Mutating a minibinder against a Cytophagales molybdopterin-binding protein

The target was a molybdopterin-binding protein from Cytophagales, possibly a single domain of it.

Target sequence: MKQKLFSIILMSLSLMTYAQQTQTKNFSVSGKVKTEMQIDQTSLLNHPAIAIGDVVITNHLGEKKSTAKNVKGVLIREVLTTVTPDCENPREYSEYYLVFKAIDGYTVVFSWNELFNSTVGDQAYFVVEKDGKSIQDLNESISILVPTDERTGRRYLKNLTTITVGRAQ

Starting minibinder: LEAEIEDDELTVTVENDSDETLTVTVQYRKLKETYTVEPGETLVAFFDLHGGTDITITITNEGGDTFEKTLYNPDN

Co-folded model of the target and the binder:
Amino acid sequence: MKQKLFSIILMSLSLMTYAQQTQTKNFSVSGKVKTEMQIDQTSLLNHPAIAIGDVVITNHLGEKKSTAKNVKGVLIREVLTTVTPDCENPREYSEYYLVFKAIDGYTVVFSWNELFNSTVGDQAYFVVEKDGKSIQDLNESISILVPTDERTGRRYLKNLTTITVGRAQ
Amino acid sequence: LEAEIEDDELTVTVENDSDETLTVTVQYRKLKETYTVEPGETLVAFFDLHGGTDITITITNEGGDTFEKTLYNPDN
Repeated sequence: MKQKLFSIILMSLSLMTYAQQTQTKNFSVSGKVKTEMQIDQTSLLNHPAIAIGDVVITNHLGEKKSTAKNVKGVLIREVLTTVTPDCENPREYSEYYLVFKAIDGYTVVFSWNELFNSTVGDQAYFVVEKDGKSIQDLNESISILVPTDERTGRRYLKNLTTITVGRAQ
Repeated sequence: LEAEIEDDELTVTVENDSDETLTVTVQYRKLKETYTVEPGETLVAFFDLHGGTDITITITNEGGDTFEKTLYNPDN
């Protein structure tokens, strides 16, 4: 009797369950490209990590919502250097755009020129470290930040699943 | 049921003090995540959300009785 009671008490004391939302560990690049590919979380770490510092995340009015602390990122354009639009002449690249989509359907769009031919692309990052955690330990998994945006929350996409390259025709 | 949002992070805590299994759903944007919470268990679940996101949390017992809580993660 005492052993059964002791066992029952031990079982009831240990019933905590932790869960997280579904995490993305890689994303695809597809659409109007010469070669479709998959990019995983660990391959982002093969690129130079840039210390960005603290990034204020704003709402649509420019008001502070939060601060991402001690951010490190890798340049999106460097990660995507192997992505080539499906045309033969680079003069046609101005017609292309990239649709970033999160697992929950949140969507952010860049033009090709914005990422590869403008100062926006100089500071558009995949996040590899934030709030003292490396990307492997971040609940939001693969995310992007553009710290120079006037409303930084607008392009703060988390749990990236796909980049679809389109062409304005 | 306790549910809080801070810095785009939703934390959902469900303590099941009943003798029934509870079904918990967390729905936001295009996602619906479902959990079961056994008698005597406490679920703690974490979600990183985008701005402008409505969240619906439901708890359903074995008899089909449903409790619902809604939250809003403000627009970015």

All structures and binding effects described here were computed, and none was measured.

Round 1 made p.Asp8Ser and p.Phe46Trp in the binder, and predicted affinity fell far below that of the starting design, which remained the reference. Binder Asp8 had formed salt bridges with target Lys65 and Lys158, while binder Phe46 lay against target Tyr18 and hydrogen-bonded through its backbone to target Ala19 and Gln21. Lost charge or added bulk could have been responsible, but the variant could not be placed reliably.

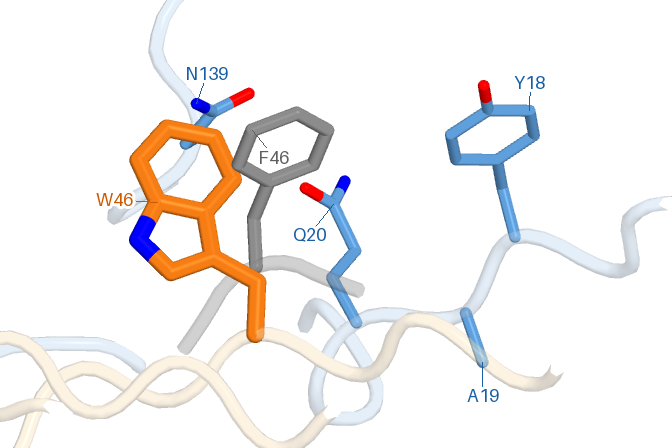
Binder p.Phe46Trp near target Tyr18, Ala19 and Gln20, with the old side chain gray, the new one orange and target residues blue. In every panel, a dashed line is a polar contact in that particular model; the description keeps to bonds found in a majority of the models.

Round 2 combined p.Asp8Glu, p.Glu41Asp, p.Phe47Tyr and p.His50Arg, and came out far behind in the prediction. Binder His50 had rested against target Tyr106, Leu157 and Lys158, hydrogen-bonding to target Asp104 and the Lys158 backbone. A long, charged arginine may have suited that niche poorly, though no dependable complex emerged to separate it from the milder mutations.

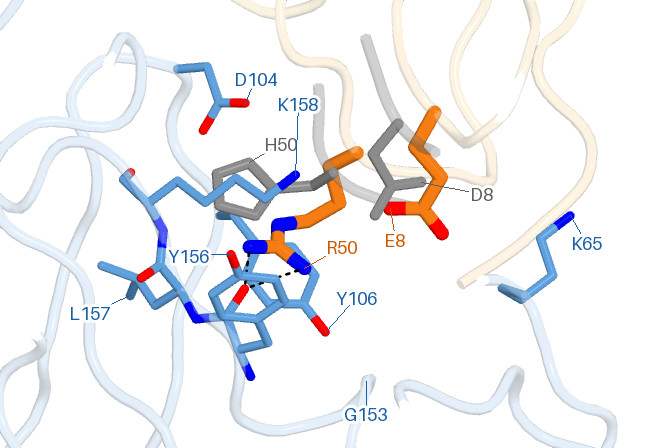
Binder p.His50Arg and p.Asp8Glu with target Lys65, Asp104, Tyr106 and Lys158.

In round 3, p.Asp7Ala, p.Glu41Met, p.Leu49Asn and p.Asp75Glu were strongly disfavored by the calculation. In the reference, binder Asp7, Glu41 and Asp75 had met target Ser66, Leu15 and Arg154, respectively, and the backbone of binder Leu49 had bonded to target Lys158. The variant's placement was too uncertain to show what had been disturbed.

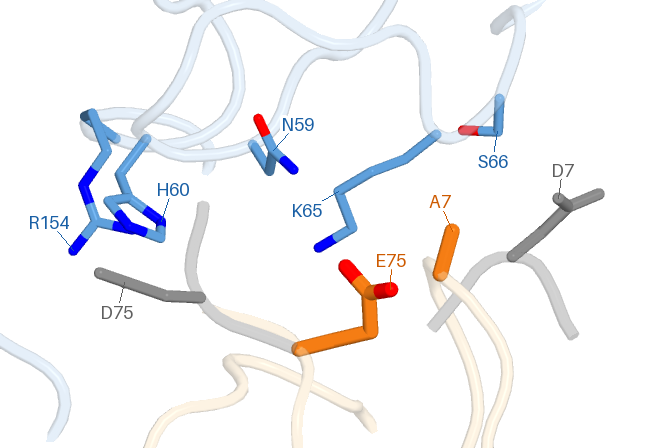
Binder p.Asp75Glu and p.Asp7Ala near target His60, Ser66 and Arg154.

With p.Arg29Asn and p.His50Ile, round 4 was predicted to bind much worse. Binder Arg29 had leaned on target Asp104 and Tyr106, which binder His50 also touched. Asparagine has less reach than arginine, and isoleucine lacks histidine's hydrogen-bonding nitrogens, so either might explain why no convincing complex formed.

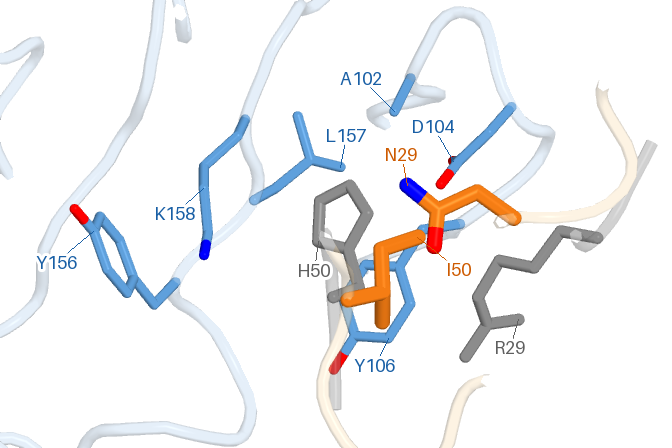
Binder p.His50Ile and p.Arg29Asn, overlaid on the reference pose, near target Asp104, Tyr106 and Lys158.

Round 5 introduced p.Arg29Tyr, p.Lys30Arg, p.Glu33Arg and p.His50Phe, and predicted affinity was far lower. Binder Glu33 had hydrogen-bonded to target Thr22, and arginine could not accept hydrogen bonds as glutamate did. Phenylalanine offered a ring at binder position 50 without histidine's polar atoms. These remained possibilities, since the binding mode was unresolved.

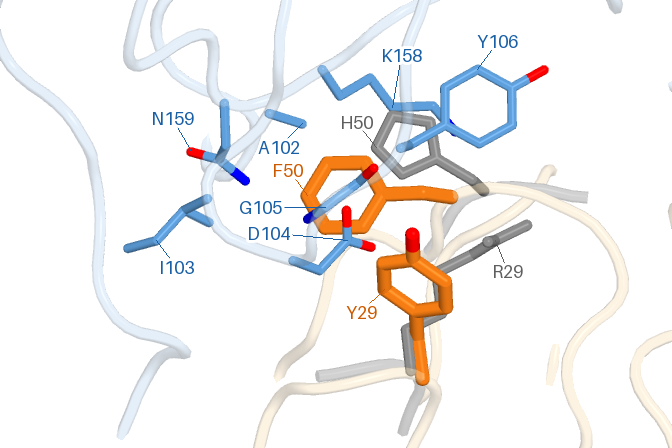
Binder p.His50Phe and p.Arg29Tyr, overlaid on the reference pose, beside target Asp104, Tyr106 and Lys158.

Round 6 tried p.Thr42Ile and p.Leu43Val, which left predicted affinity about level, and the reference stayed. Like threonine, binder Ile42 touched target Met16 and made backbone hydrogen bonds with target Leu15 and Thr17. Binder residue 43 only grazed the target in either form. Such pairing between strands depends on main-chain atoms, which probably explained the tolerance for these strand-friendly side chains.

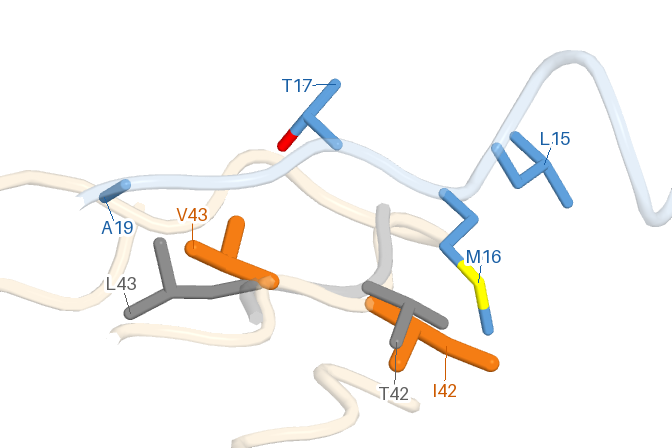
Binder p.Thr42Ile and p.Leu43Val alongside target Leu15, Met16, Thr17 and Ala19.

The round 7 pair, p.Val44Tyr and p.His50Trp, came out far behind in the prediction. Binder Val44 had touched target Tyr18 while pairing with the backbone of target Thr17 and Ala19. Both replacements were larger and may have crowded the interface, but there was no trustworthy complex to inspect.

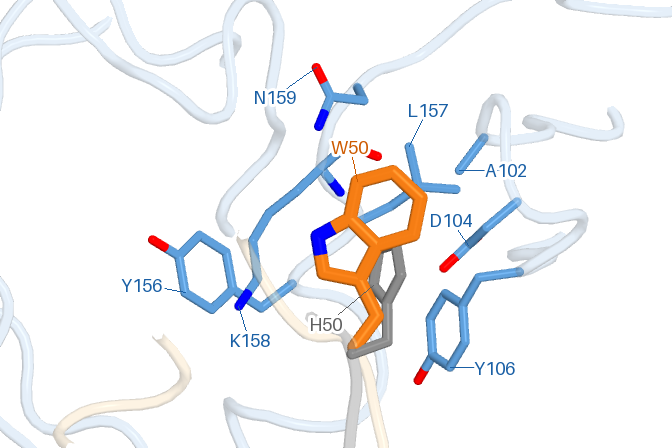
Binder p.His50Trp, overlaid on the reference pose, among target Asp104, Tyr106, Leu157 and Lys158.

Round 8 brought p.Asp7Phe, p.Lys30Gly, p.Leu31Asn and p.Glu33Gln, and predicted affinity fell sharply. Binder Lys30 had shared a backbone hydrogen bond with target Asp104, and binder Leu31 had nestled against target Ile103 and Asp104. A flexible glycine beside a polar asparagine might have loosened this patch, although the variant's position could not be established.

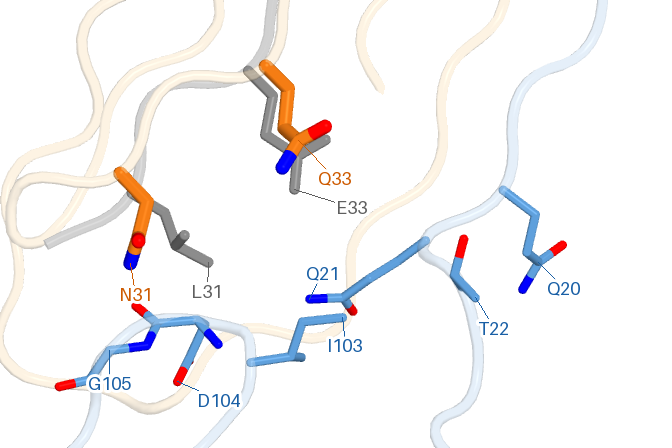
Binder p.Leu31Asn and p.Glu33Gln near target Gln21, Thr22, Ile103 and Asp104.

Round 9 paired p.Glu9Lys with p.Lys30Glu, was predicted to bind better, and became the reference. Binder Lys30 had sat close to the like charge of target Lys101. Glutamate formed a salt bridge there instead and kept the backbone bond to target Asp104. Binder Lys9 came near target Lys130, an unpromising pairing, so position 30 seemed the likelier source of the gain, though it was not tested alone.

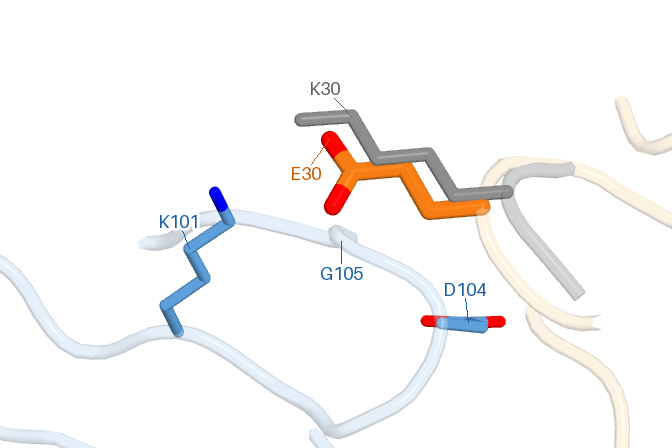
Binder p.Lys30Glu with target Lys101, Asp104 and Gly105.

In round 10, p.Asp8Tyr and p.Glu30Tyr made little difference to predicted affinity and were not kept. Binder Tyr8 lay against target Lys65, and binder Tyr30 retained the contacts with target Asp104 and Gly105, but the salt bridges at both positions vanished. A new one between binder Asp48 and target Lys158 may have compensated. Neither acid appeared essential, so round 9 may have owed more to removing repulsion than to adding attraction.

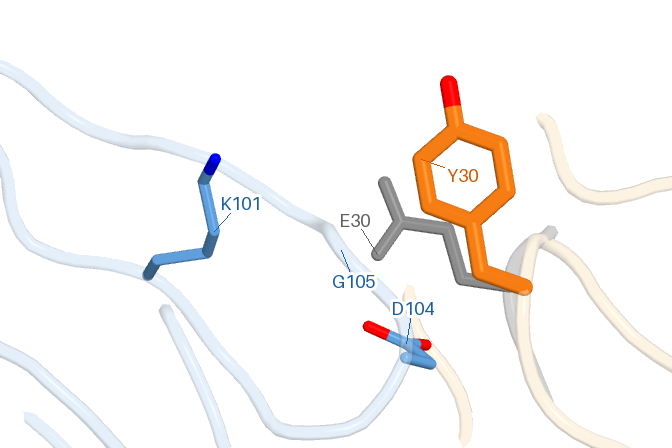
Binder p.Glu30Tyr with target Lys101, Asp104 and Gly105.

For round 11, with p.Asp8His and p.Phe47Lys, predicted affinity was much lower. Binder His8 lost the salt bridges and only brushed target Lys158, while binder Lys47 touched target Gln21 as phenylalanine had. Round 10 had tolerated losing those bridges, so the contacts did not explain the drop well. A charge at the formerly hydrophobic position 47 may have been costly.

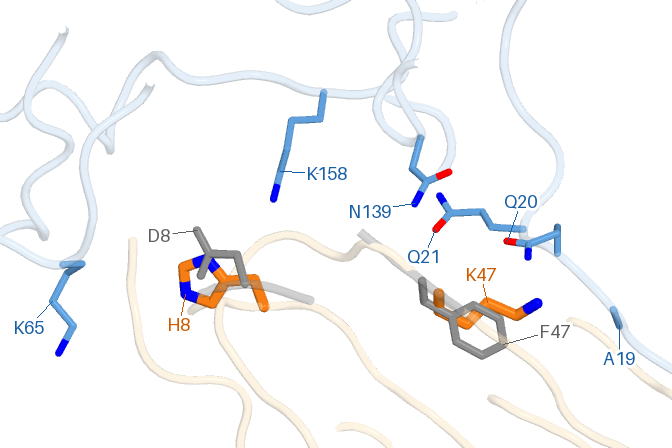
Binder p.Phe47Lys and p.Asp8His near target Gln21, Lys65 and Lys158.

Round 12, carrying p.Asp48Asn and p.Thr53Asp, came out ahead in the prediction and became the reference. Binder Asp48 had lain against target Glu140, acid beside acid. Neutral asparagine kept that contact and the backbone bond to target Gln21, and hydrogen-bonded to the backbone of target Asn139. Relief of repulsion was a plausible cause, though binder residue 53, which made no lasting target contact, could have acted indirectly.

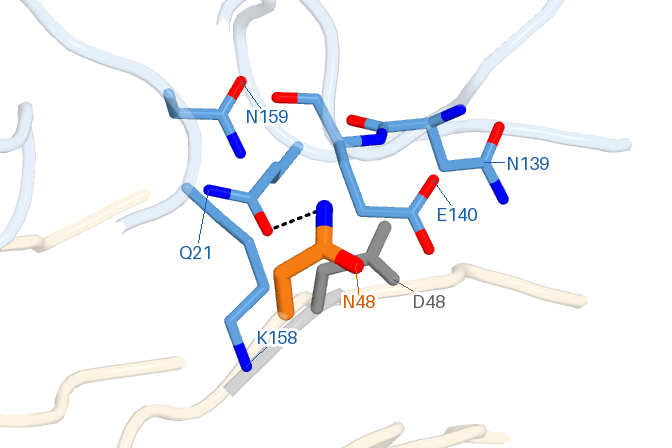
Binder p.Asp48Asn among target Gln21, Asn139, Glu140 and Lys158.

Round 13 tested p.Lys9Arg, p.Tyr28Phe, p.Glu41Lys and p.Leu49Ile, which were disfavored by the calculation and dropped. Binder Lys41 gained a hydrogen bond to the backbone of target Ser14, and the other mutated positions changed their contacts little. However, binder Leu31 lost touch with target Gln21, and binder His50 with target Leu157, which may have outweighed the new bond.

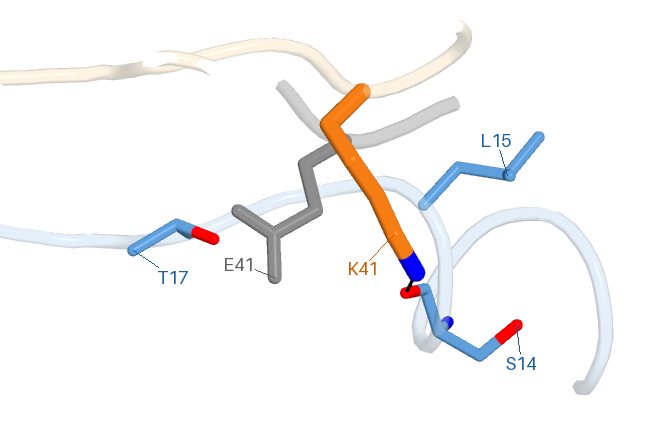
Binder p.Glu41Lys near target Ser14, Leu15 and Thr17.

With p.Phe47Leu, p.Glu68Thr, p.Leu71Val and p.Tyr72Glu in round 14, predicted affinity rose, and this design became the reference. Binder Leu47 stayed hydrophobic but touched target Gln21 less than phenylalanine had, while the other mutated residues had no persistent target contact. Binder Asn48 gained a hydrogen bond to target Asn159, but the contacts could not tie the improvement to any one mutation.

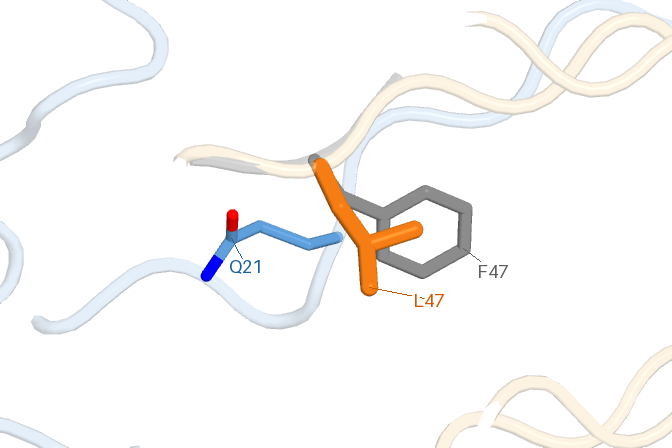
Binder p.Phe47Leu beside target Gln21.

Round 15 made p.Glu30Arg and p.Leu49Glu, and the variant was predicted to bind far worse. Arginine replaced the binder's salt-bridge partner for target Lys101 with a like charge, and glutamate put a charge on the binder residue whose backbone had bonded to target Lys158. Either could have hurt, and no reliable complex was obtained.

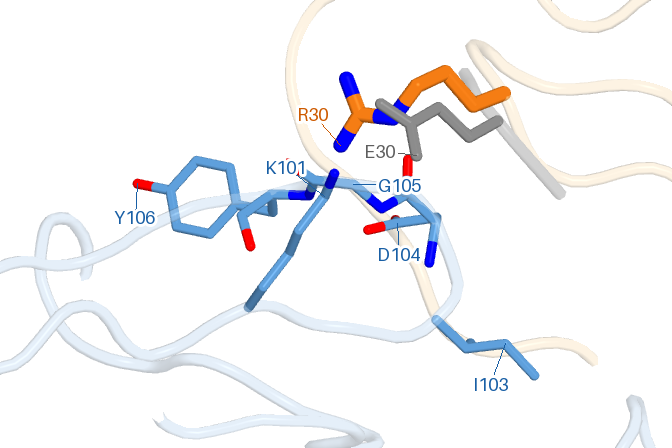
Binder p.Glu30Arg, overlaid on the reference pose, near target Lys101, Asp104 and Gly105.

The round 14 design was the best overall, with a confidently modelled interface and far higher predicted affinity than the start. It carried p.Glu9Lys, p.Lys30Glu, p.Phe47Leu, p.Asp48Asn, p.Thr53Asp, p.Glu68Thr, p.Leu71Val and p.Tyr72Glu.

Final minibinder: LEAEIEDDKLTVTVENDSDETLTVTVQYRELKETYTVEPGETLVAFLNLHGGDDITITITNEGGDTFTKTVENPDN

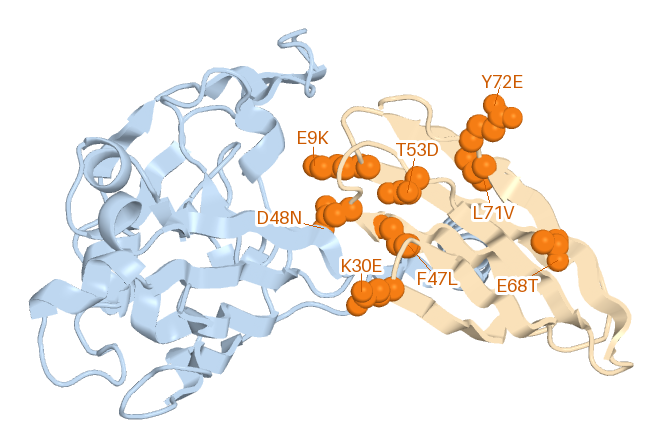
The final complex, with the target pale blue, the binder pale orange and side chains that differ from the start as orange spheres.

The predictions favored a binder strand paired with target residues 15 to 21, with threonine or isoleucine at binder position 42, and Val44 and Phe46 against target Tyr18. Around target Ile103 and Asp104, they favored keeping binder Arg29, Leu31 and His50, with binder Glu33 at target Thr22. Among charges, they preferred glutamate or tyrosine at binder position 30, facing target Lys101, and neutral asparagine at 48, beside target Glu140. Leucine served at binder positions 47 and 49, and aspartate or tyrosine at 8, near target Lys65.

The predictions argued against like charges facing target Lys101 or Glu140, larger rings at binder positions 44 and 46, polar side chains at 47 and 49, and replacing binder His50. Because mutations always came in groups, each of these preferences remained an inference.